Biochemist: The target is a bacterial DUF433 domain-containing protein: MAKYSPLINVSPETMSGVPVFSGTRVPIQTLFDYLKAGESIDDFLEGFPTVTREQVISLLAEFEKELIDRVA

The starting binder is an antibody Fv: VH: EVQLVQSGAEVKKPGSSVKVSCKASGGTFSKLVISWVRQAPGQGLEWMGVIYVIGGITNYAQKFQGRVTITADESTSTAYMELSSLRSEDTAVYYCARGDRGDSPPFYWGQGTLVTVSS VL: NFMLTQPHSVSESPGKTVTISCTRSSGSIGSNPVQWYQQRPGSAPTTVIYEDDKRPSGVPDRFSGSIDSSSNSASLTISGLKTEDEADYYCQSFDLSTVSDVFGGGTKLTVL

Where do they meet?

Structural biologist: Every structure and binding effect here is predicted by computation, not measured. Numbering runs sequentially along each chain; H: and L: mark the antibody's heavy and light chains, and target residues have no prefix. CDR-H1 and CDR-H2 cover helical Q29, D33 and Y34 and loop residues P27, E39 and F48. CDR-H3 lies along G47 to T50, while CDR-L3 gathers around R25.

Biochemist: What comes of I to M at position H:54, F to I at L:94 and V to H at L:99?

Structural biologist: The design ranks higher and becomes the parent. H:M54 keeps the contacts with D33 and Y34, and L:I94 stays against R25. Where valine touched T14 and R25, L:H99 meets M15, V20 and R25, adding a backbone hydrogen bond to R25. That may help, but no mutation is tested alone.

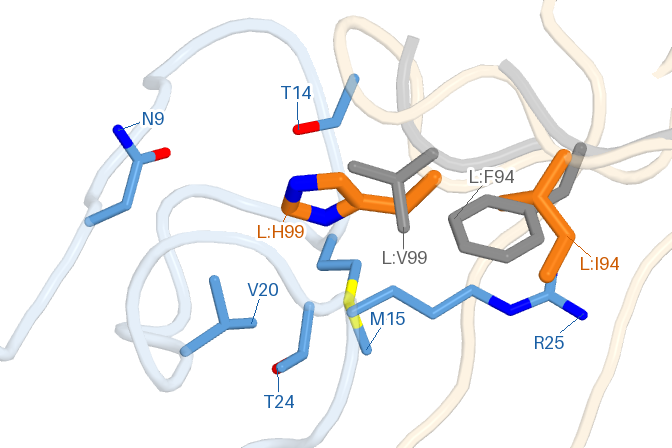
V to H at L:99 and F to I at L:94 near M15, V20 and R25, with old side chains gray, new ones orange and target residues blue. Dashes in these pictures mark polar contacts in a single prediction; the discussion ignores those that don't recur across predictions.

Biochemist: And V to L at position H:33 with G to S at H:102?

Structural biologist: It ranks lower, so the parent stays. H:L33 still rests on F48, and H:S102 presses against G47 and F48, which glycine only grazed. However, H:R101 loses E46 and G47, and L:H99 loses its bond to R25. The added bulk may displace neighboring loops.

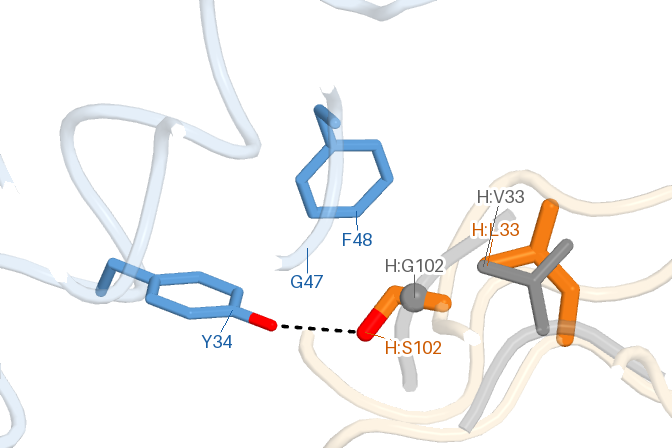
G to S at H:102 and V to L at H:33, beside G47 and F48.

Biochemist: What about M to F at position H:54, R to L at H:101 and L to E at L:96?

Structural biologist: That ranks far lower. H:F54 additionally reaches A37 and E39, but H:L101 trades a salt bridge with E46 for contact with P49. L:E96 gives up leucine's hold on G23 and T24, and H:D103 comes away from G47 and F48. These losses plausibly outweigh the ring's wider reach.

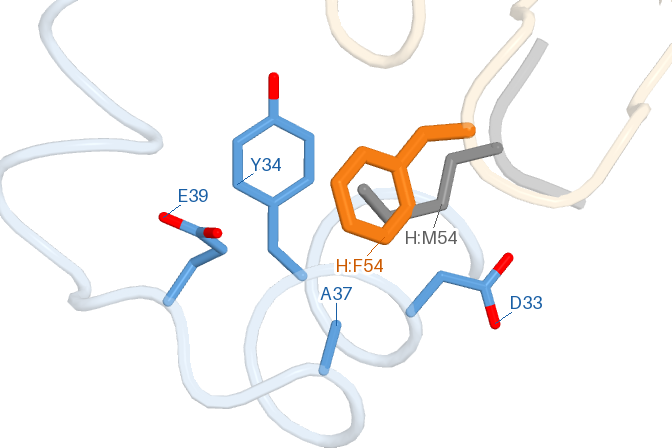
M to F at H:54, with D33, Y34, A37 and E39.

Biochemist: How does I to G at position H:57 fare?

Structural biologist: Lower than the parent. Isoleucine covers V18, P27 and Q29, whereas glycine hardly reaches the target. H:Y52 also loses its hydrogen bond to the R25 backbone. This partly hydrophobic patch seems to need a side chain over it.

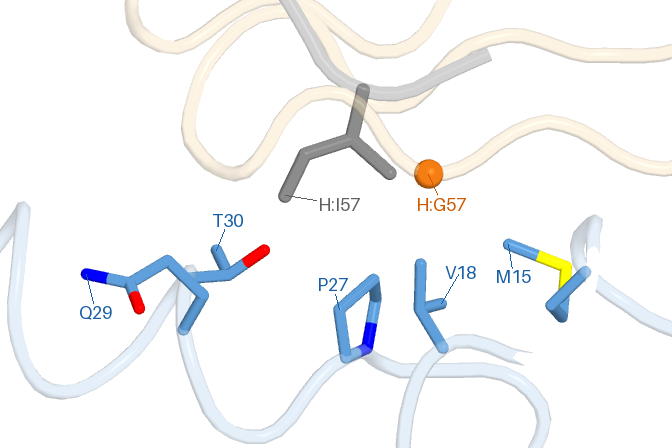
I to G at H:57, near V18, P27 and Q29.

Biochemist: And D to I at position H:103?

Structural biologist: The design ranks far lower. Aspartate lies against F48 and bonds backbone to backbone with G47; isoleucine makes no lasting contact, and H:R101 slips off E46 and G47. A branched hydrophobic residue probably disturbs the loop's shape, which is how a side-chain change can cost a backbone bond.

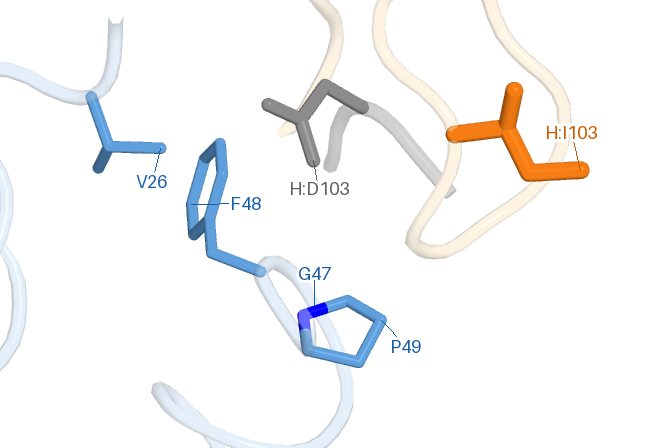
D to I at H:103, beside G47, F48 and P49.

Biochemist: Suppose we take V to A at position H:33, Y to N at H:52 and S to W at L:97?

Structural biologist: Together they rank far lower. H:A33 no longer reaches F48. Tyrosine contacted M15, P27 and F48 and bonded to the R25 backbone, but H:N52 only brushes P27 and T30. L:W97 gains a backbone hydrogen bond to S11, apparently too little to repay uncovering F48.

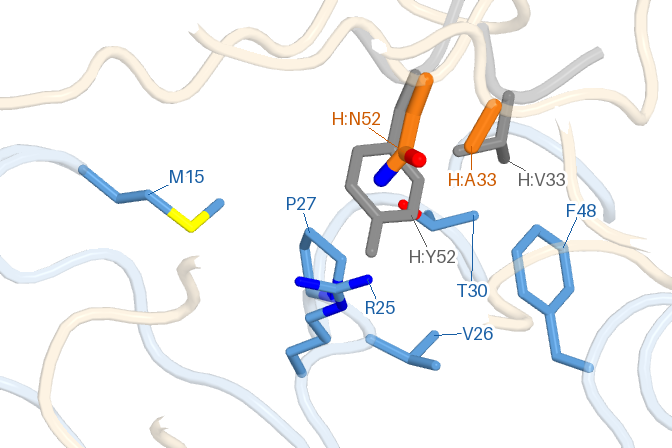
Y to N at H:52 and V to A at H:33, with R25, P27 and F48.

Biochemist: What of G to L at position H:102, S to G at H:104 and D to E at L:101?

Structural biologist: This also ranks far lower. H:L102 settles against G47 and F48, H:G104 remains peripheral, and L:E101 preserves the salt bridge to R25. Although H:D103 gains bonds to T50, H:R101 and L:H99 suffer the same losses as with serine at H:102. That suggests the turn prefers glycine, though neither design isolates it.

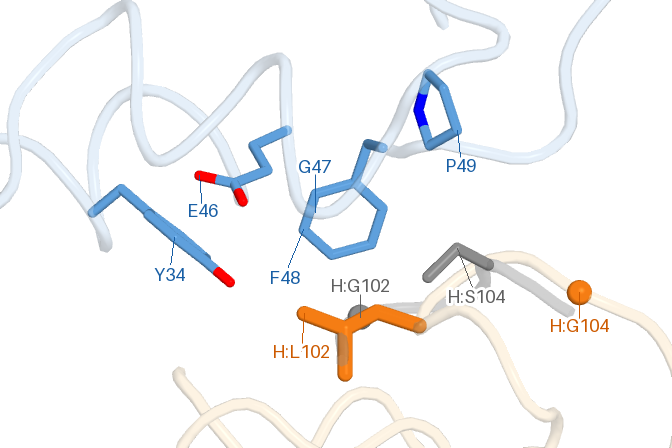
G to L at H:102 and S to G at H:104, near E46, G47 and F48.

Biochemist: And K to H at position H:31, M to F at H:54 and T to M at L:98?

Structural biologist: The combination ranks lower. H:H31 keeps Y34 but replaces lysine's salt bridges to E39 and D43 with a hydrogen bond to E39. H:F54 adds A37, and L:M98 stays on T14. Histidine is mostly neutral, so it may suit this acidic patch less well.

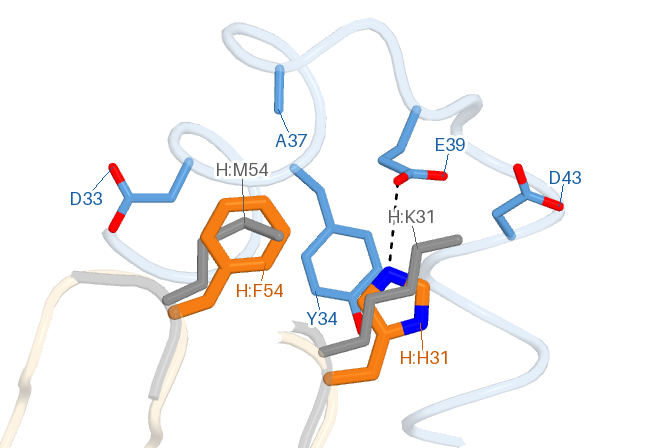
K to H at H:31 and M to F at H:54, with Y34, E39 and D43.

Biochemist: What does I to L at position H:57 do?

Structural biologist: It ranks higher and is carried forward. Leucine touches V18, P27 and Q29, just as isoleucine did. Elsewhere, H:S104 gains a backbone bond with G47 while H:R101 leaves that residue. The different branching may fit better, but the contacts don't clearly explain the gain.

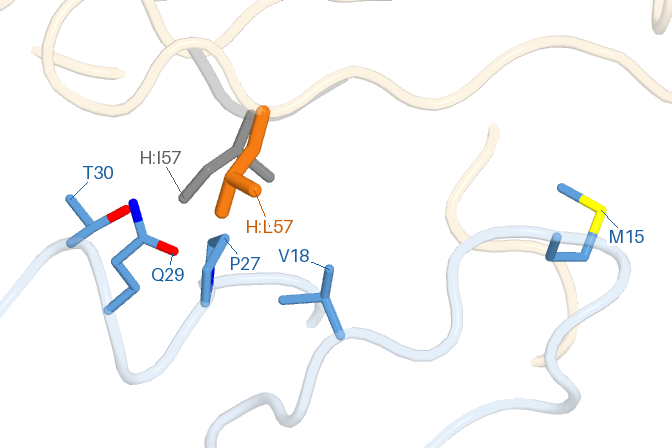
I to L at H:57, beside V18, P27 and Q29.

Biochemist: How about K to N at position H:31, M to R at H:54 and D to W at H:103?

Structural biologist: Far lower, and the complex cannot be modelled reliably, so the new contacts are unknown. The mutations remove the charge paired with E39, put a charge where methionine met D33 and Y34, and introduce a large ring near F48. Any could be responsible.

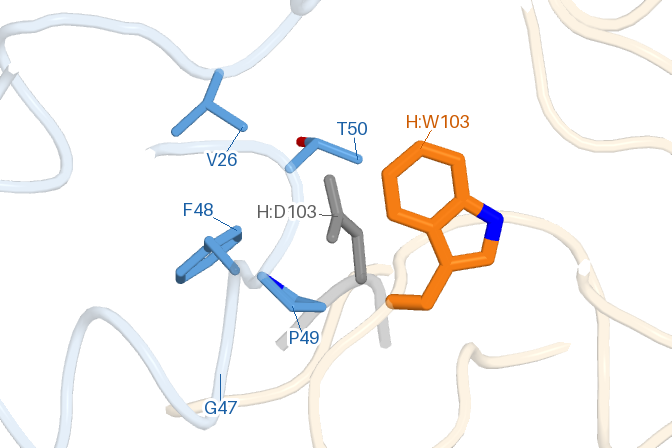
D to W at H:103, with G47, F48 and T50.

Biochemist: And R to S at position H:101 with I to F at L:94?

Structural biologist: This pair ranks higher, giving a new parent. H:S101 exchanges the E46 salt bridge for contact with P49, and L:F94 restores the starting ring against R25. H:G102 gains a backbone bond with G47, and H:D103 reaches R25, though H:Y52 loses its bond there. A small residue may let CDR-H3 settle, and aromatic rings pair well with arginine, but the credit can't be divided.

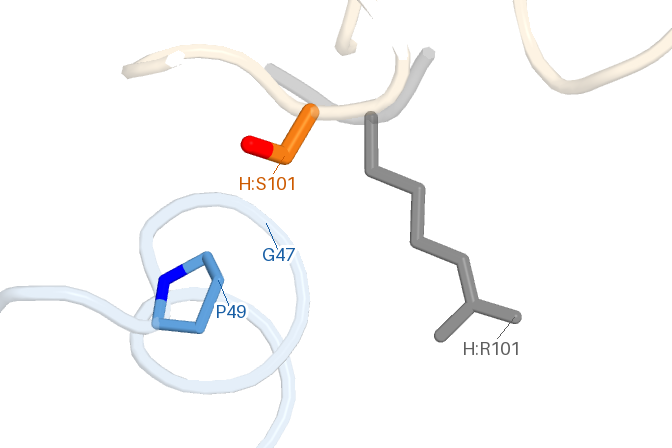
R to S at H:101 near G47 and P49, with the old binder laid onto the new pose.

Biochemist: What happens with G to H at position H:55?

Structural biologist: It ranks far lower. Glycine scarcely meets D33, while histidine lies against it and forms a hydrogen bond. Meanwhile H:M54 loses E39, and CDR-L3 loses contacts with V18 and V20. The local gain may come at the cost of shifting the whole antibody.

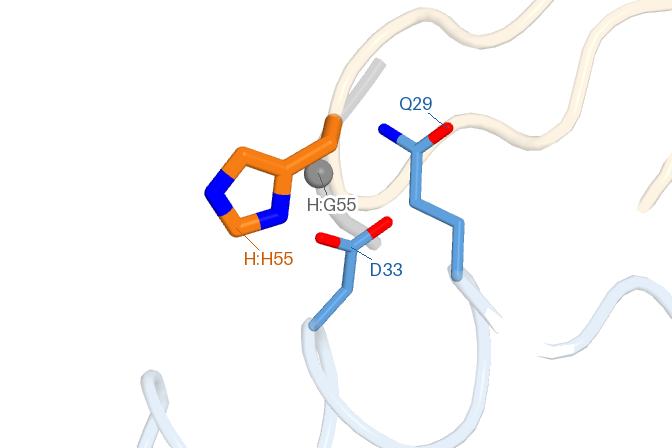
G to H at H:55, beside Q29 and D33.

Biochemist: And M to G at position H:54 with D to L at H:103?

Structural biologist: That design ranks far lower, with no dependable placement on the target. In the parent, H:M54 spans D33, Y34 and E39, while H:D103 nestles among R25, V26, F48, P49 and T50, hydrogen bonding to R25 and T50. Losing either could hurt, and leucine cannot replace aspartate's side-chain bonds.

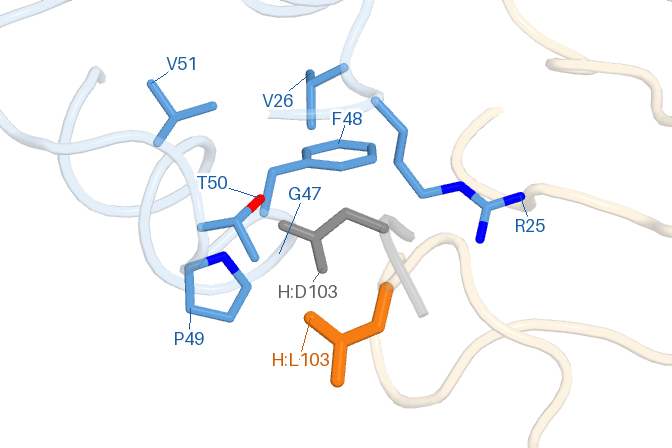
D to L at H:103, with R25, F48 and T50.

Biochemist: What about Y to M at position H:52, P to Q at H:105 and F to W at L:94?

Structural biologist: Again far lower, with a structure too uncertain to read. The design removes the ring covering P27 and F48, replaces a rigid proline near R25 and enlarges the ring against that arginine. Which matters most is unresolved.

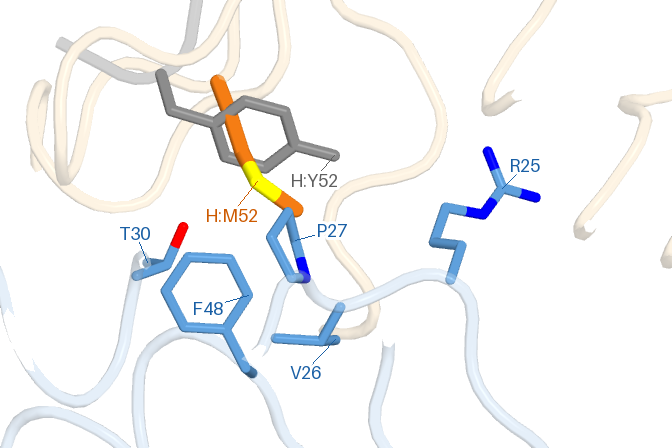
Y to M at H:52 near P27 and F48, with the variant laid onto the earlier design's pose.

Biochemist: And G to N at position H:55?

Structural biologist: It ranks far lower than the parent. Asparagine adds a hydrogen bond to T30, but H:Y52 loses F48, H:M54 loses E39 and H:L57 loses Q29. As with histidine, a new bond accompanies disrupted packing, suggesting that CDR-H2 needs glycine's small size or backbone freedom.

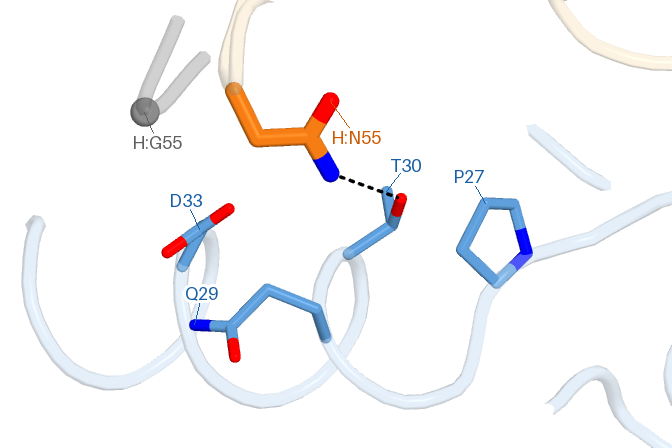
G to N at H:55, with Q29, T30 and D33.

Biochemist: Which design is best overall?

Structural biologist: The one carrying H:M54, H:L57, H:S101 and L:H99, with L:F94 restored. It ranks far higher than the start, and its interface is predicted with confidence: VH: EVQLVQSGAEVKKPGSSVKVSCKASGGTFSKLVISWVRQAPGQGLEWMGVIYVMGGLTNYAQKFQGRVTITADESTSTAYMELSSLRSEDTAVYYCARGDSGDSPPFYWGQGTLVTVSS VL: NFMLTQPHSVSESPGKTVTISCTRSSGSIGSNPVQWYQQRPGSAPTTVIYEDDKRPSGVPDRFSGSIDSSSNSASLTISGLKTEDEADYYCQSFDLSTHSDVFGGGTKLTVL

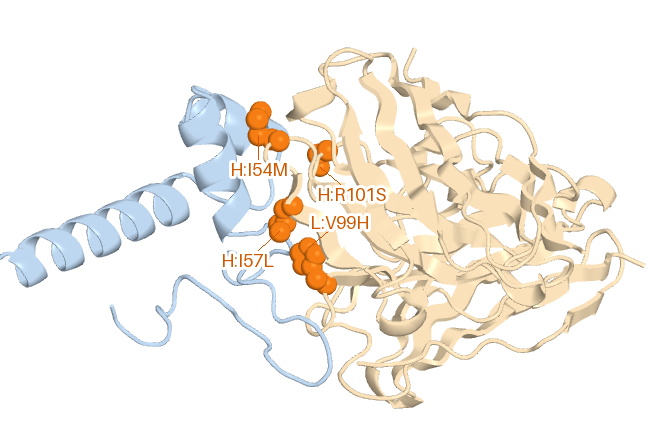
The final complex, with the target pale blue, the binder pale orange and side chains that differ from the start as orange spheres.

Biochemist: So what does this target want from a binder?

Structural biologist: The predictions favor hydrophobic cover for P27, Y34 and F48, supplied by aromatic H:Y52 with H:V33, H:M54 and H:L57. They favor complementary charges, H:K31 at E39 and L:D101 at R25, and a small polar H:D103 bonding to T50. Compact H:S101, aromatic L:F94 and L:H99, now against V18 and P27, also belong, though they and H:M54 advance only in combinations.

They disfavor side chains at H:55, hydrophobic replacements at H:103, stripping H:57, and probably enlarging H:G102 or removing the ring at H:52. An extra hydrogen bond is not expected to strengthen binding if it unsettles the packing around it.